Student: The target is a DUF3870 domain-containing protein from Thermodesulfobacteriota, or possibly one domain of it: MEEKERQRKIYKPRPGTLIFCGNSRLPENVTAKHVFGYFSVELEVDPVDFKIIDASCTLLPSLGEKVLLNALIGYEVEEGIESAVNEIEGRFFSTTKRAIIAAIEDAYRRYTDYLKEKGVDRE

The starting minibinder is: SESLLEQILKFLKEQAKEAALEIVKEHGPDSNPKEIKKELRRKVMRKLKDKFEKEKDDDDARERFYEFIADNYGRIYNFMKNELDEAFEELKNQ

Structure prediction before any mutation:
């Protein structure tokens, strides 16, 4: 049981997908030994339709990570991130909520940087 | 014979014309709001994926397709955007 559940958590990224990583600062109550500590999110994105195929993050218990993944997986990044952010704001009630949202917004900035690098002429 | 890029661009042109025709038939020739074109572009990209993602169970073929799209994404995107604009303009004139 436990080994099979660990195997189900191991995701193998699809070859050729894009990874957009976002980071944010942890709350001010972090001790000095966490000076460089930050919350991170990684989005695996289909390069054709920019649908989030999978996601992962640091520093969340497994239930919190599942809730975050359910808000992100299947979401199309081209719609902007406001819908996903709003869902997270309505579901997470913790001192880390703002860090989670900021990391997702940072990952979205990686997507907009990618489009600029590719020469996309957005309206 | 056609290159993959040429096949993709030809498909995008055909789909842009079909998408524009459907909207003009439903809402008239002046129906060209920015949000409708955005949704049509996303629909066309999904159709592109369905048509050209050969061997969905073949990881190597899928990887090559993904890398090709990523390498050419700006050209593909900009071509499709321009074809949608052009298709609406043609239907407005007739």

All structures and outcomes here come from computation rather than experiment.

Is binding better after R62K/Y66L, or not?

Tutor: Not. It's predicted to be worse. The binder's Tyr66 lies against the target's Gly16, Asp46, Pro47 and Val48, and hydrogen-bonds to Asp46. Leucine has no hydroxyl and keeps only Gly16 and Pro47. Lys62 escapes the like-charge approach that Arg62 makes to the target's Arg14, but finds no steady partner. Either mutation could be responsible.

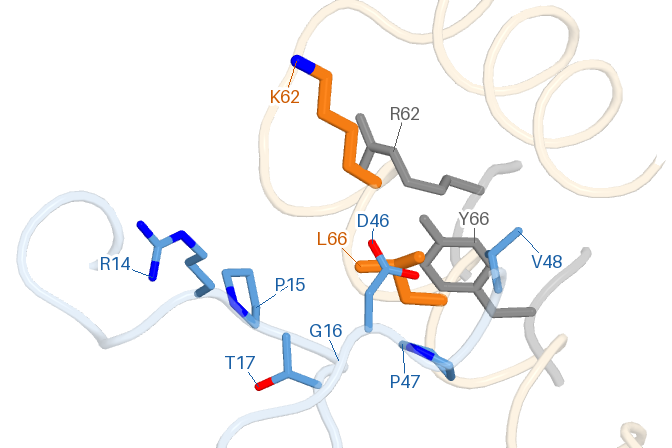
Y66L and R62K near the target's Arg14, Gly16, Asp46, Pro47 and Val48, with old side chains gray, new ones orange and target residues blue. Here and below, any dashes link polar atoms that lie close in one sampled model; the text counts only contacts that most of the models share.

Student: Does K49L/D59V bring about stronger binding than the baseline, our best design so far?

Tutor: No, predicted binding weakens sharply. The binder's Lys49 both touches the target's Val48 and forms a salt bridge with its Asp46. Leucine preserves only the nonpolar contact, so the lost charge is a likely cost. Binder Asp59 only grazes the target's Pro15, and valine there makes no lasting contact.

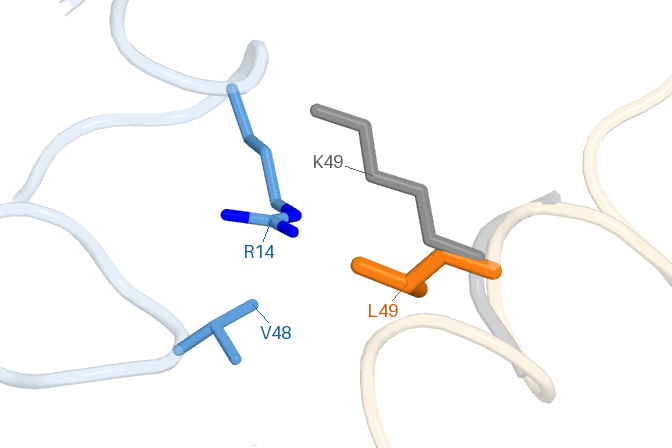
K49L with the target's Val48 and Arg14, the old binder superimposed on the new pose.

Student: I'm planning to introduce E63D/I69A. What happens to binding?

Tutor: Predicted binding decreases. Binder Asp63 still meets the target's Pro15, but Ala69 hardly reaches the target's Val48, which isoleucine rests against. Binder Tyr66 also loses its hydrogen bond to the target's Asp46. Alanine may be too small for this hydrophobic spot.

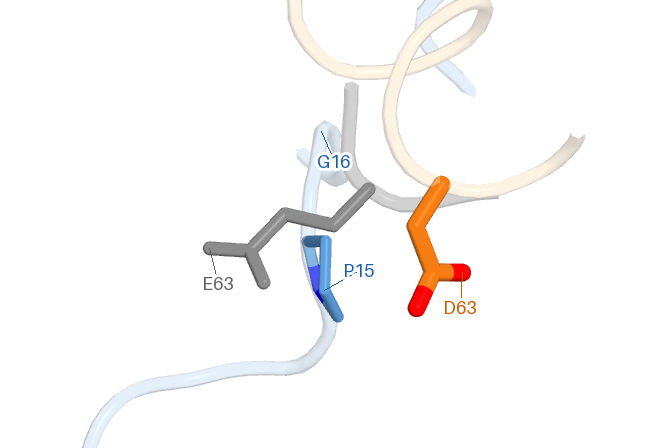
E63D beside the target's Pro15 and Gly16.

Student: Is binding better after R46D/E63M, or not?

Tutor: Not. It's predicted to be much worse. The binder's Arg46 forms a salt bridge with the target's Glu76. Aspartate gives that up and puts a negative charge near the target's Asp49. Binder Met63 keeps the contact with the target's Pro15, so the charge reversal is the likelier cause.

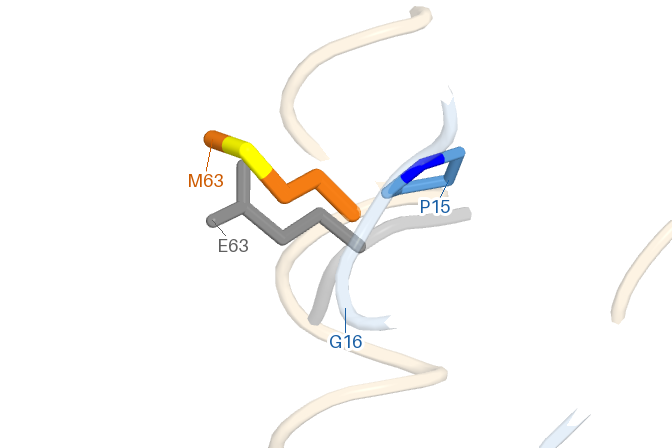
E63M beside the target's Pro15 and Gly16.

Student: Does K34R/F65M bring about stronger binding than the baseline?

Tutor: No, modelled binding weakens greatly. Binder Lys34 lies along the target's Glu123, whereas arginine only brushes it. Binder Phe65 touches the target's Val48, while methionine has no stable contact, and neighboring Tyr66 loses its hydrogen bond. Both mutated sites loosen, so either could matter.

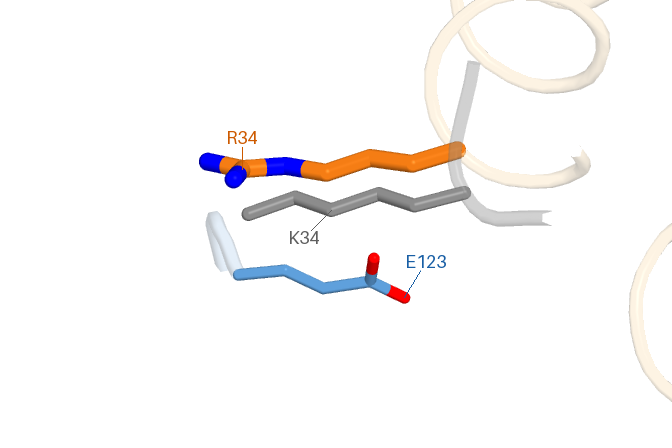
K34R beside the target's Glu123.

Student: I'm planning to introduce Y66L/Y73V. What happens to binding?

Tutor: Predicted binding increases, and this mutant becomes the baseline. Binder Tyr73, on helix 3, touches the target's Phe50, Leu115 and Val120 and hydrogen-bonds to its Glu78. Valine gives up Leu115 and Glu78 but nestles among Phe50, Tyr114, Lys118 and Val120. Binder Leu66 again keeps just the target's Gly16 and Pro47. Since Y66L also appears in a losing mutant, a better fit for compact valine is plausible, though Y73V is never tried alone.

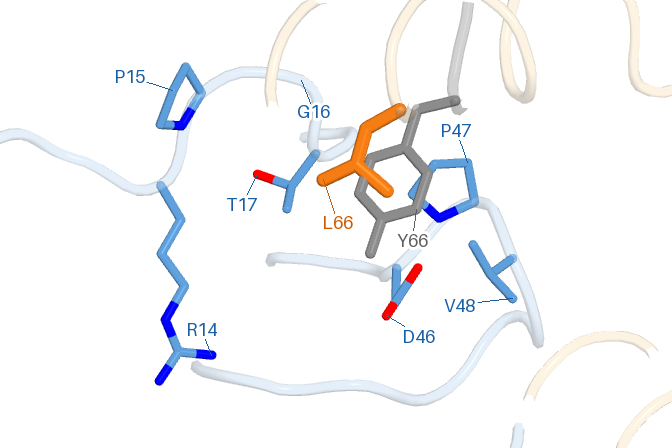
Y66L near the target's Gly16, Asp46, Pro47 and Val48.

Student: Is binding better after M45V/N78Y, or not?

Tutor: Not. It's predicted to be far worse, and the binder shifts on the target. Binder Asn78 hydrogen-bonds to the backbone of the target's loop at Gly119 and Asp121; tyrosine bonds to the backbone of Leu115 instead. Binder Val45 retains methionine's contact with the target's Val48 and adds Asp49. Losing asparagine's grip on the loop may explain the shift.

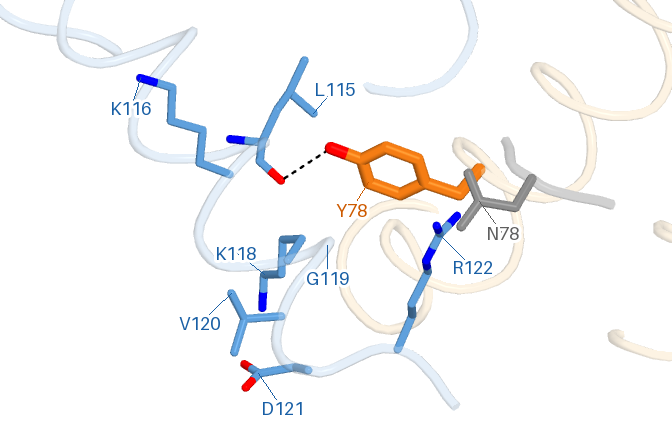
N78Y with the target's Leu115, Gly119, Val120 and Asp121.

Student: Does P29E/L66K bring about stronger binding than the baseline?

Tutor: No, predicted binding weakens. Binder position 29, in a loop, has no steady target contact either way. Binder Lys66 keeps the target's Gly16 and Pro47 and gains a salt bridge to its Asp46, but binder Arg42 loses one to the target's Glu78. The contacts don't clearly explain the decline.

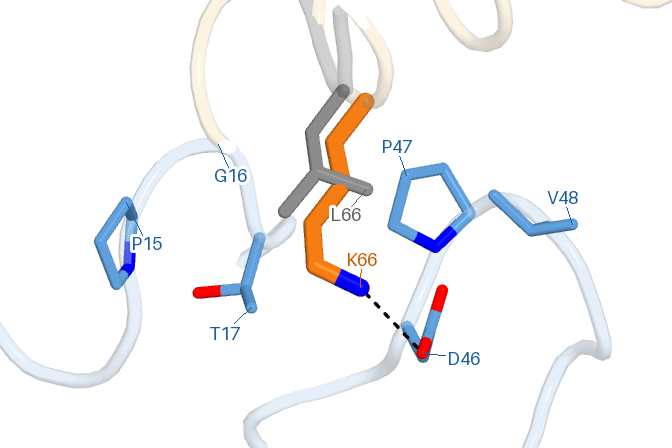
L66K near the target's Gly16, Asp46 and Pro47.

Student: I'm planning to introduce K49I/A70I/V73F/G74T. What happens to binding?

Tutor: Predicted binding falls steeply, with no reliable placement of the binder. In the baseline, binder Ala70 sits against the target's Leu18 and Pro47, and Gly74 skims the target's Lys118 to Val120. Enlarging both, along with Val73, may crowd that face of the helix. Isoleucine at binder position 49 also cannot form the salt bridge to the target's Asp46.

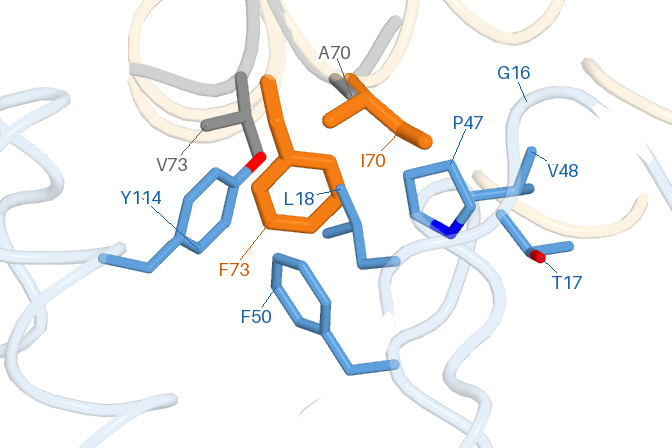
V73F and A70I laid onto the earlier design's pose, near the target's Leu18, Pro47, Phe50 and Tyr114.

Student: Is binding better after E35K/R42K/L66R/V73W, or not?

Tutor: Not. It's predicted to be much worse, and the docking is too uncertain to read new contacts. The mutations remove binder Glu35's like-charge pairing with the target's Glu79, shorten Arg42 and put a charge at 66. Tryptophan may be too bulky for valine's niche by the target's Phe50, but the causes can't be separated.

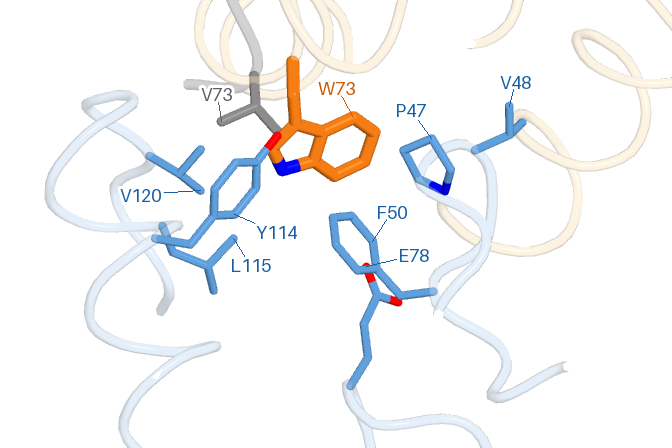
V73W with the target's Phe50, Tyr114, Leu115 and Val120.

Student: Does R42K/K81R bring about stronger binding than the baseline?

Tutor: No, computed binding weakens. Binder Arg42, on helix 2, pairs with the target's Glu76, Glu78 and Glu79; lysine drops Glu78. Binder Arg46 also loses its hold on the target's Asp49. Binder Arg81 keeps lysine's salt bridge to the target's Asp121 and adds one to Glu123, apparently without making up the difference.

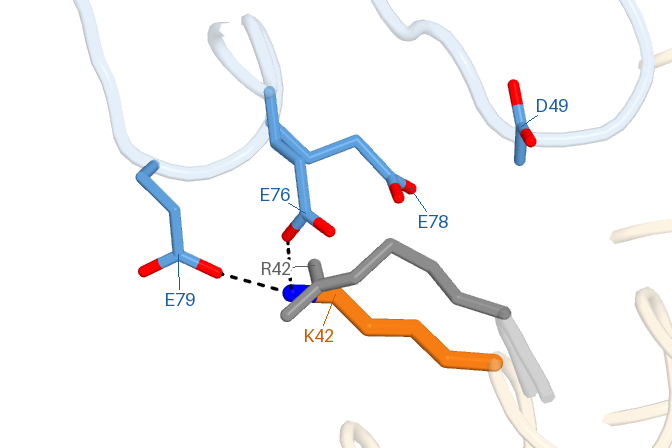
R42K among the target's Asp49, Glu76, Glu78 and Glu79.

Student: I'm planning to introduce R46K/I69V. What happens to binding?

Tutor: Predicted binding decreases. Binder Arg46 forms salt bridges with the target's Asp49 and Glu76, while lysine holds neither steadily. Binder Val69 keeps isoleucine's contacts with the target's Pro47 and Val48. That suggests position 46 needs arginine's reach and broad charged tip.

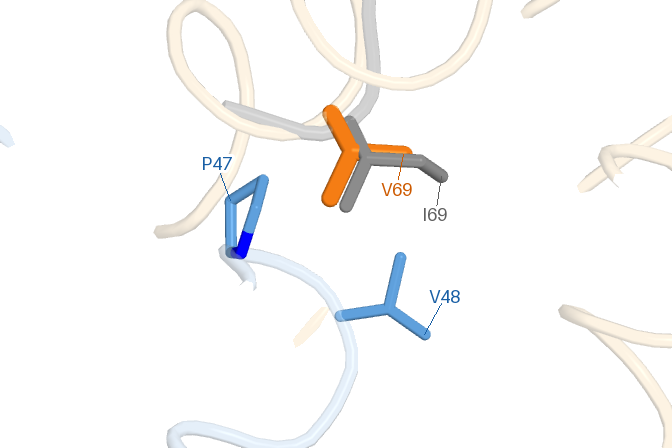
I69V beside the target's Pro47 and Val48.

Student: Is binding better after L66I/Y77L, or not?

Tutor: Not. It's predicted to be far worse, with no trustworthy binding arrangement. In the baseline, binder Tyr77 covers the target's Phe50 and Val120 and hydrogen-bonds to its Glu78; leucine has neither ring nor hydroxyl. At binder position 66, isoleucine branches nearer the backbone and might fit poorly against the target's Gly16 and Pro47. Either could contribute.

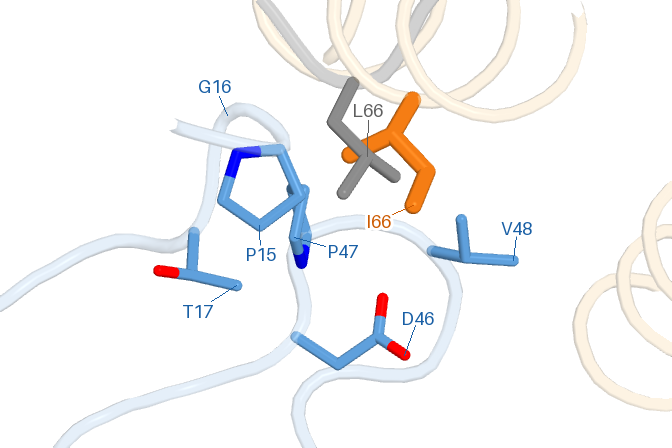
L66I with the target's Gly16, Pro47 and Val48.

Student: Does R42K/L48M/E63A/I69V bring about stronger binding than the baseline?

Tutor: Yes, stronger binding is predicted, and this becomes the baseline. Binder Lys42 keeps salt bridges to the target's Glu76 and Glu79, and Val69 stays against the target's Pro47 and Val48, which binder Met48 now grazes. Binder Ala63 gives up a salt bridge to the target's Lys12 but keeps Pro15, while nearby binder Glu67 gains a salt bridge to the target's Arg14. The smaller alanine may let that loop settle closer. R42K and I69V each occur in losing mutants too, and no single mutation can take the credit.

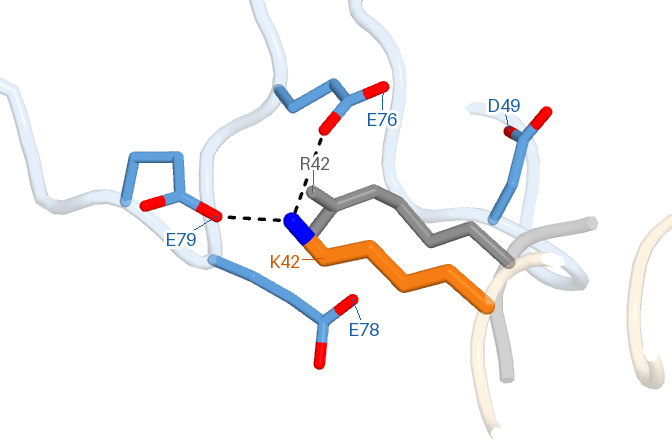
R42K near the target's Asp49, Glu76, Glu78 and Glu79.

Student: I'm planning to introduce K37R/F65Y. What happens to binding?

Tutor: Predicted binding decreases. Binder position 37 stays clear of the target, and Tyr65 meets the target's Val48 more fully than phenylalanine does. However, binder Glu67 loses its salt bridge to the target's Arg14, and binder Arg62 approaches that same positive residue, which may outweigh the extra packing.

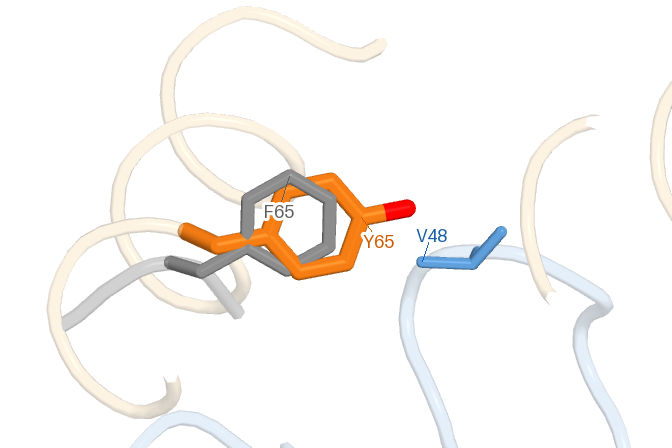
F65Y beside the target's Val48.

Student: Is binding better after K37R/A63L, or not?

Tutor: Not. It's predicted to be worse. Binder Arg37 now brushes the target's Asp121 and Glu123, and Leu63 touches the target's Pro15 as alanine does. Salt bridges vanish between binder Glu67 and the target's Arg14, and between binder Arg46 and the target's Glu76. Leucine's bulk might disturb the fit, but K37R is common to both this mutant and the previous one.

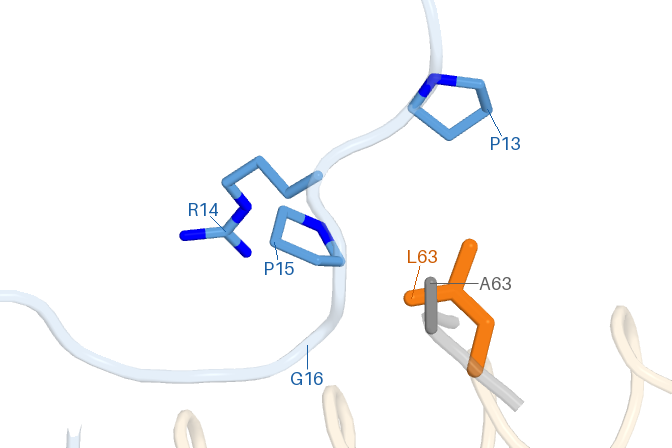
A63L near the target's Pro13, Arg14, Pro15 and Gly16.

Student: Which design comes out best overall?

Tutor: The one carrying R42K/L48M/E63A/Y66L/I69V/Y73V, which is predicted to bind better than the start, with a confidently modelled interface: SESLLEQILKFLKEQAKEAALEIVKEHGPDSNPKEIKKELRKKVMRKMKDKFEKEKDDDDARARFLEFVADNVGRIYNFMKNELDEAFEELKNQ

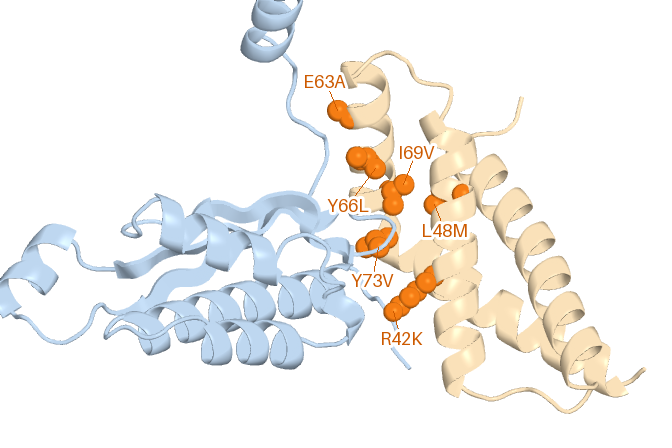
The whole final complex, with the target pale blue, the binder pale orange and side chains that differ from the start as orange spheres.

Student: So what does this target want from a binder?

Tutor: The predictions favor positive side chains on helix 2 facing the target's acidic residues: Arg41 at Glu78, Lys42 at Glu76 and Glu79, Arg46 at Glu76, and Lys49 at Asp46.

On helix 3 they favor small to medium nonpolar residues: Ala63 at the target's Pro15, Leu66 and Val69 around its Pro47, Ala70 at its Leu18, and Val73 between its Phe50 and Val120. Binder Tyr77 adds an aromatic ring there. At the edges, binder Glu67 pairs with the target's Arg14, while binder Asn78 and Lys81 hold the target's loop around Asp121.

They disfavor replacing the binder's Arg46, Lys49, Tyr77 or Asn78, shrinking position 69 to alanine, and adding bulk at 70, 73 and 74 together. Every mutant combines mutations, so each of these preferences is an inference.